Student: The target is acylphosphatase from Synechococcus sp.: MSRGKHKPTITTERWRFFVEGKVQGVGFRQGCCRRAMDLGLSGWVRNLPDGRVEVQAEGTPMALSELRLWCERGPADARVSQVRPSQLPITGADWFEIRS

The starting nanobody is: EVQLVESGGGVVQPGGSLRLSCAASGFTDKSKTMYWYRQAAGIERELIASIRSDGRGYYVDSVKGRFTISRDNSENTMYLQMNSLRAEDTGLYYCARREINPSLLGTGTGIVDVYWGQGTLVTVSS

How does it sit?

Tutor: Every structure and outcome here is predicted, with no measurements involved. With each chain numbered sequentially, the binder's CDR3 makes backbone hydrogen bonds to target Pro8, Ile10, Thr12 and Ile90, while CDR1 and CDR2 gather around target Trp95.

Student: Binder Gly110 bonds to target Thr12's backbone, and Ile111 packs against target Thr9. How does G110A with I111T stack up against the start?

Tutor: Ahead in predicted binding, so it becomes the working design. Ala110 keeps the bond, while Thr111 only grazes Thr9. Binder Ser50 and Tyr58 gain packing against target Trp95 and Asp38 respectively, and Ile100 eases off target Gly92, suggesting the binder settles differently.

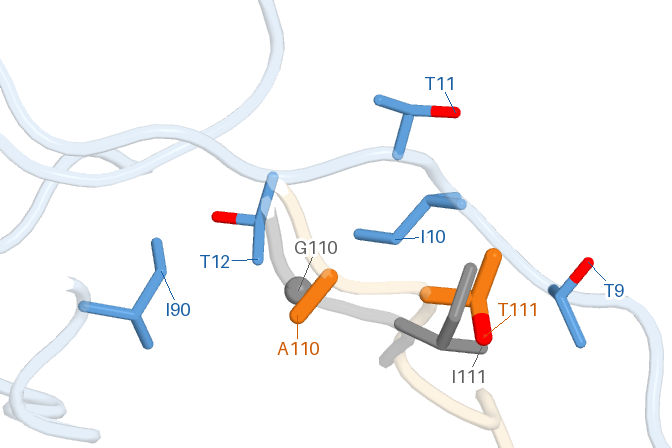
G110A and I111T near target Thr9 and Thr12, with old side chains gray, new ones orange and target residues blue. These views use one predicted model apiece and draw its polar contacts as dashes; the text goes by what most predictions agree on, which may be fewer bonds.

Student: Binder Arg56 rests on target Trp95, and Leu105 on target Thr91. Does R56E with L105I hold the target more firmly?

Tutor: Yes, as modelled, and both replacements carry forward. The new residues keep the same partners, so contacts don't explain the gain.

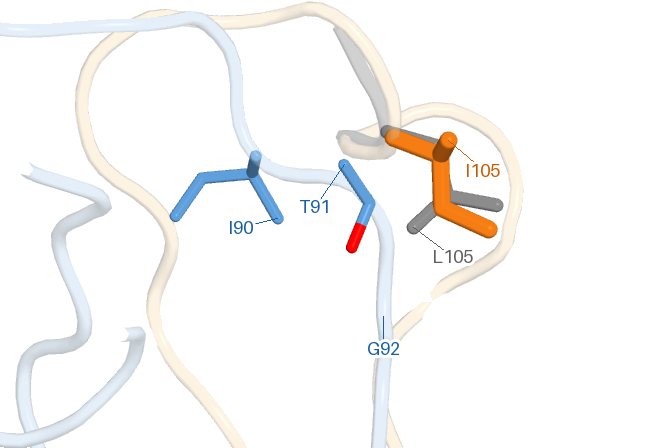
L105I beside target Thr91.

Student: Binder Thr33 hydrogen-bonds to target Asp94 and, like Arg52, touches target Trp95. Does T33Y with R52W compromise binding?

Tutor: Yes, severely, by prediction. No reliable pose emerges; two bulky rings may overcrowd the Trp95 patch.

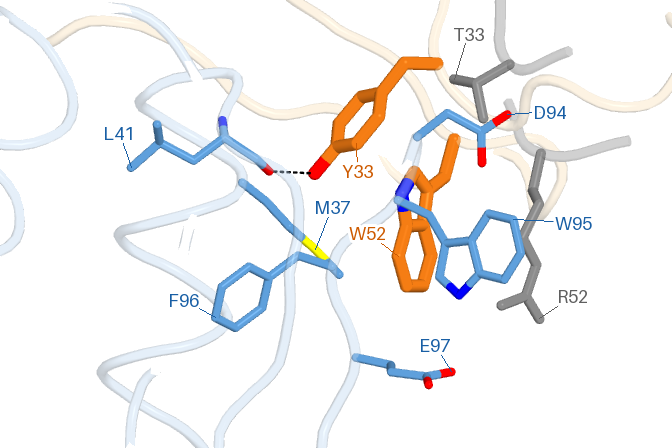
T33Y and R52W around target Asp94 and Trp95.

Student: Binder Lys32 brushes target Gly92 and Asp94, and Thr107 bonds to target Ile90. How does K32G with T107S compare?

Tutor: Roughly level in predicted binding, so the working design stays. Gly32 still brushes Asp94, and Ser107 keeps the bond, which uses only backbone atoms. Neither original side chain seems essential.

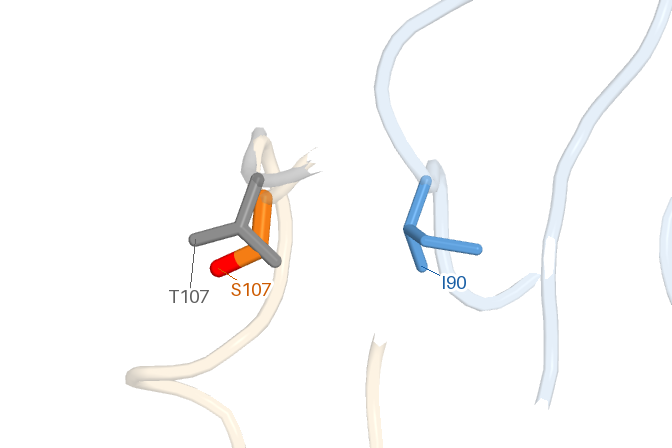
T107S beside target Ile90.

Student: Binder Arg98 and Gly106 bond to the backbones of target Gly40 and Ile90. I'm curious whether R98I with G106A tightens the hold.

Tutor: No, the predicted hold is far weaker, with no dependable pose. Isoleucine's side chain cannot donate arginine's hydrogen bond, though either replacement could be responsible.

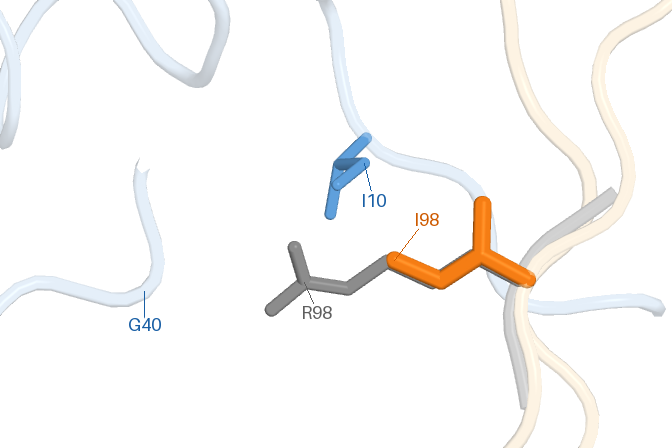
R98I laid onto the earlier design's pose, near target Ile10 and Gly40.

Student: Here binder Arg52 lies against target Trp95, and Thr111 against target Thr9. Does R52G with T111M compromise binding?

Tutor: Yes, it is expected to. Met111 still meets Thr9, but Gly52 hardly reaches Trp95, and binder Ser50 loses its packing there. Uncovering that ring is the likely cost.

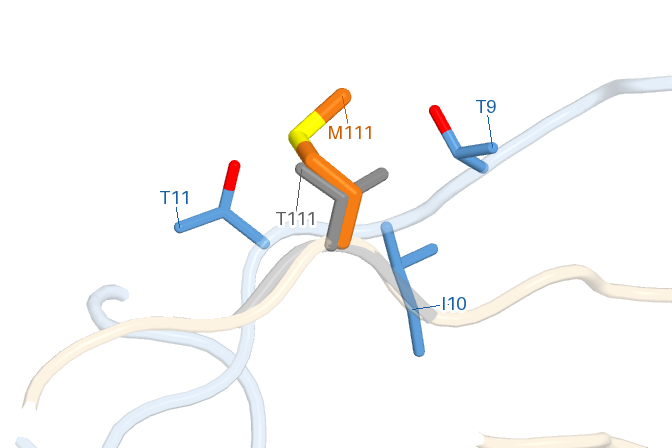
T111M beside target Thr9.

Student: Binder Thr109 skims target Thr11 and its surroundings, while Val114 bonds to target Pro8 and packs against target Ile10. Where does T109Y with V114N stand?

Tutor: Far behind in predicted binding. Tyr109 packs against Thr11, and Asn114 keeps the backbone bond but loses Ile10. A polar amide probably suits that hydrophobic neighbour poorly.

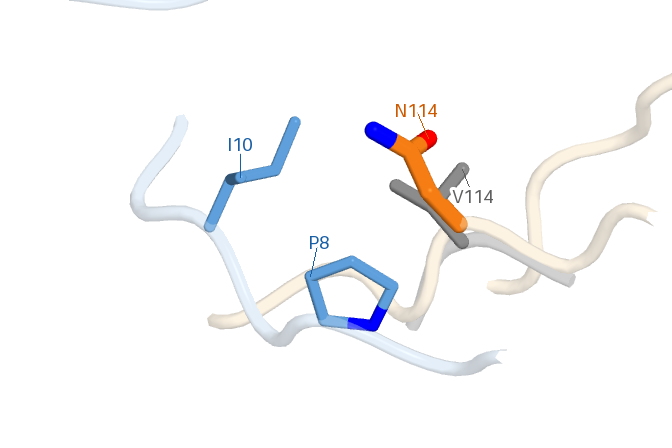
V114N near target Pro8 and Ile10.

Student: Binder Glu56 touches target Trp95, and Gly106 bonds to target Ile90. Is binding firmer with E56M and G106L?

Tutor: No, it is computed to be much weaker. Both contacts survive, though binder Ser50 slips off Trp95. Perhaps the loop needs glycine's flexibility at 106, but this pair cannot establish that.

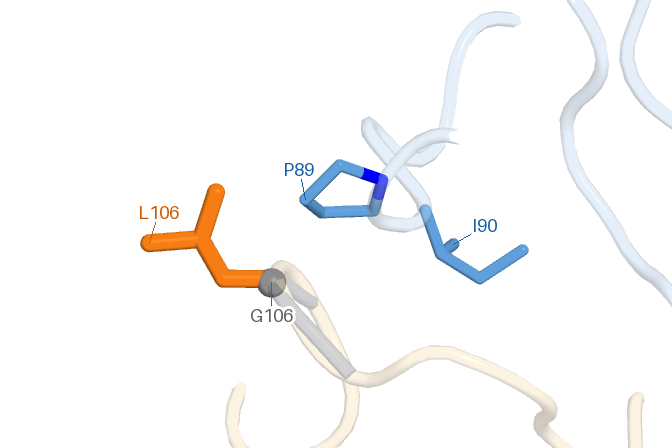
G106L near target Pro89 and Ile90.

Student: Binder Gly57 grazes target Trp95; Tyr58 hydrogen-bonds to target Arg34 and Asp38 and packs against Met37, Asp38 and Trp95. Does G57D with Y58R hurt?

Tutor: Yes, predicted binding falls sharply. Asp57 finds no lasting partner. Arg58 keeps Met37 and Trp95 and bonds to target Phe96's backbone, but loses both bonds to the helix, which may matter more.

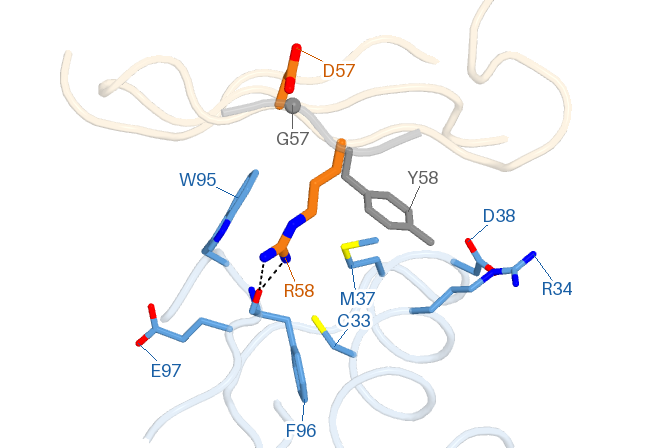
G57D and Y58R near target Arg34, Asp38 and Trp95.

Student: Binder Arg98 bonds to target Gly40, and Thr111 meets target Thr9. How does R98M with T111G stack up?

Tutor: Far behind, by prediction, and without a trustworthy pose. Methionine lacks arginine's hydrogen-bond donors, and glycine may slacken CDR3.

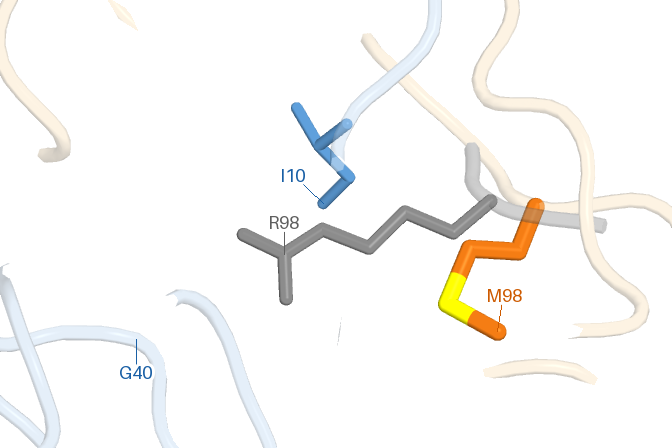
R98M laid onto the earlier design's pose, near target Ile10 and Gly40.

Student: Binder Ser53 has no regular target contact, and Ile100 only brushes target Ile90 and Gly92. Does S53G with I100L bind more firmly?

Tutor: Yes, in the prediction, and this candidate becomes the working design. Contacts at both positions are unchanged, leaving the gain unexplained.

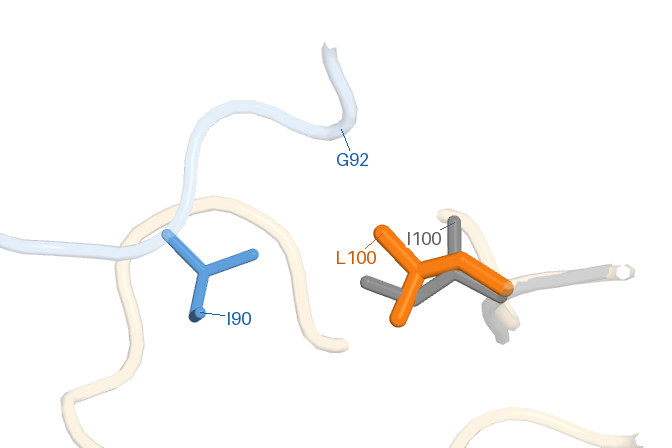
I100L near target Ile90 and Gly92.

Student: Binder Glu56 lies against target Trp95, and Arg98 bonds to target Gly40's backbone. How does E56F with R98S compare?

Tutor: Far behind in predicted binding. Phe56 keeps Trp95, but Ser98 has no lasting partner. Binder Lys32 gains a salt bridge with target Asp94, while binder Arg52 loses one with target Glu97 and binder Val112 stops packing against target Ile10. Every candidate lacking Arg98 has fared badly, suggesting its bond helps anchor CDR3.

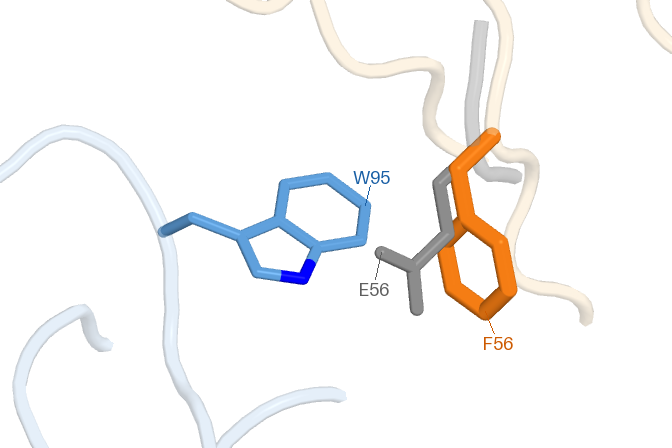
E56F beside target Trp95.

Student: Binder Thr33 bonds to target Asp94, and Tyr58 to target Arg34 and Asp38. Does T33I with Y58M compromise binding?

Tutor: Yes, heavily, as modelled. Ile33 merely packs against Asp94, and Met58 against target Met37. Both lose target Trp95, as do binder Ser50 and Glu56. Removing two hydroxyls probably undoes bonds that position these loops.

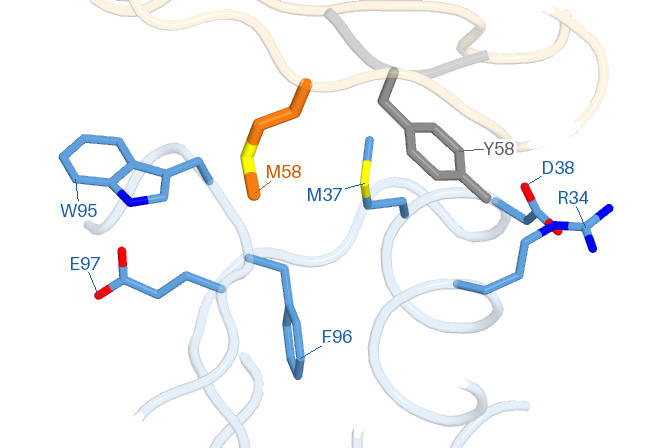
Y58M near target Met37, Asp38 and Trp95.

Student: Binder Ile105 rests on target Thr91, and Thr107 bonds to target Ile90. Where does I105A with T107S land?

Tutor: Behind the working design in predicted binding. Ser107 keeps the bond, but Ala105 scarcely reaches Thr91. Since T107S appeared in a level candidate earlier, the shortened side chain at 105 is the likelier cause.

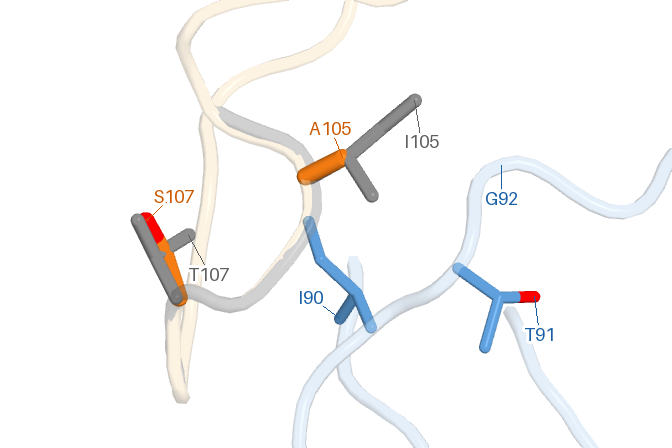
I105A and T107S near target Ile90 and Thr91.

Student: Binder Thr111 now skims target Thr9 and Ile10, and Asp113 forms a salt bridge with target Lys7. Does T111W with D113K strengthen the hold?

Tutor: No, the predicted hold is weaker. Trp111 packs against Thr9, but Lys113 loses the bridge, and its positive charge probably suits Lys7 poorly.

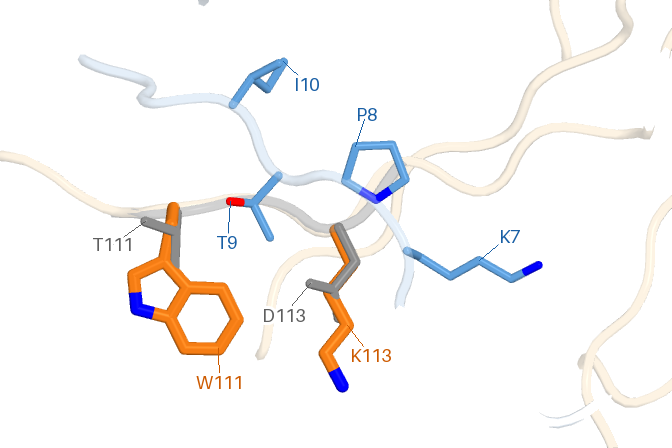
T111W and D113K near target Lys7 and Thr9.

Student: Binder Ile51 grazes target Trp95, and Glu56 packs against it. Does I51W with E56Y compromise binding?

Tutor: Yes, by prediction. Trp51 makes no lasting contact, Tyr56 only brushes target Met37, and binder Thr33 and Ser50 lose their packing with Trp95. The added bulk may distort CDR2.

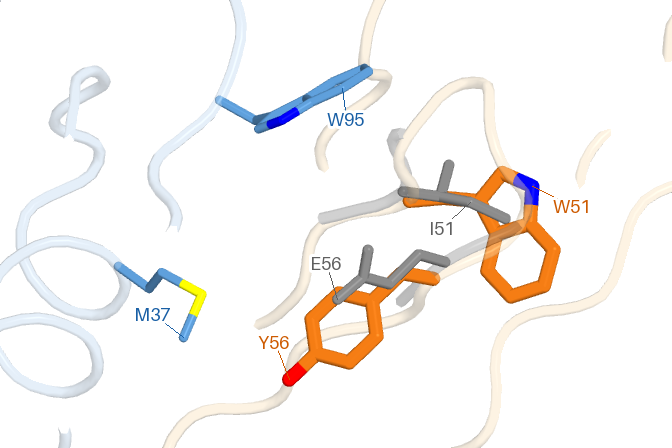
I51W and E56Y near target Met37 and Trp95.

Student: Binder Ser50 sits against target Trp95, which Ile51 grazes. How does S50F with I51M compare?

Tutor: Far behind in computed binding. Phe50 meets target Met37 instead, Met51 has no steady partner, and binder Thr33 and Glu56 leave Trp95 as binder Asp54 arrives. The large ring may wedge this patch apart.

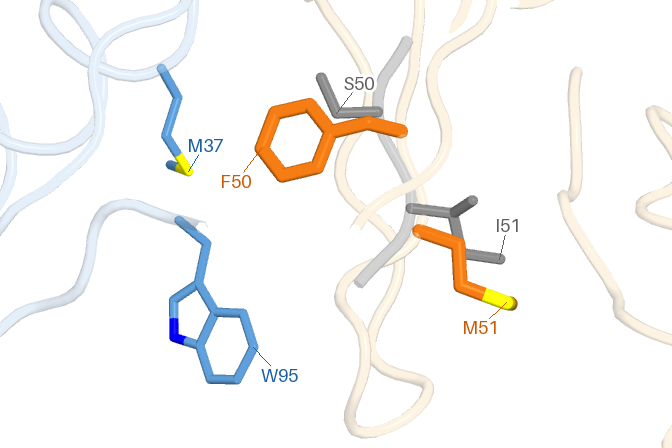
S50F and I51M near target Met37 and Trp95.

Student: Which design is best overall?

Tutor: The one carrying S53G, R56E, I100L, L105I, G110A and I111T, predicted to bind far better than the start: EVQLVESGGGVVQPGGSLRLSCAASGFTDKSKTMYWYRQAAGIERELIASIRGDGEGYYVDSVKGRFTISRDNSENTMYLQMNSLRAEDTGLYYCARRELNPSLIGTGTATVDVYWGQGTLVTVSS

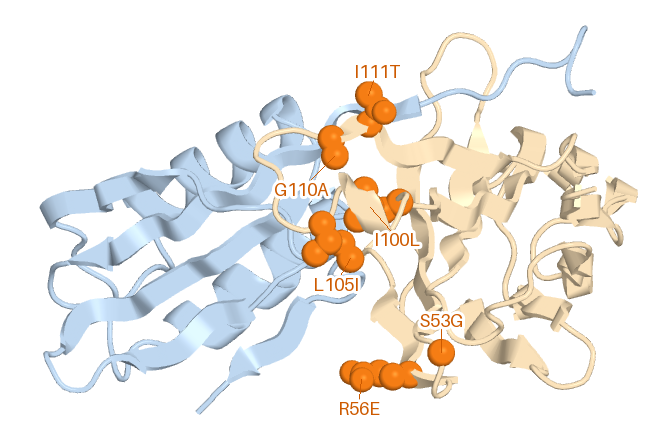
The final complex, with the target pale blue, the binder pale orange and changed side chains as orange spheres.

Student: What does this target want from a binder?

Tutor: The predictions favor surrounding target Trp95 with the binder's small hydroxyl-bearing Thr33 and Ser50, longer Arg52 and Glu56, and Tyr58, which also bonds to the target's helix. In CDR3 they favor backbone pairing, supported by Arg98 reaching target Gly40, glycine at 106, hydrophobic side chains at 105, 112 and 114, and an acid at 113 facing target Lys7. They discourage extra rings around Trp95, lost hydrogen bonds and reversed charge at 113. Because replacements come in pairs, each single-position preference remains an inference.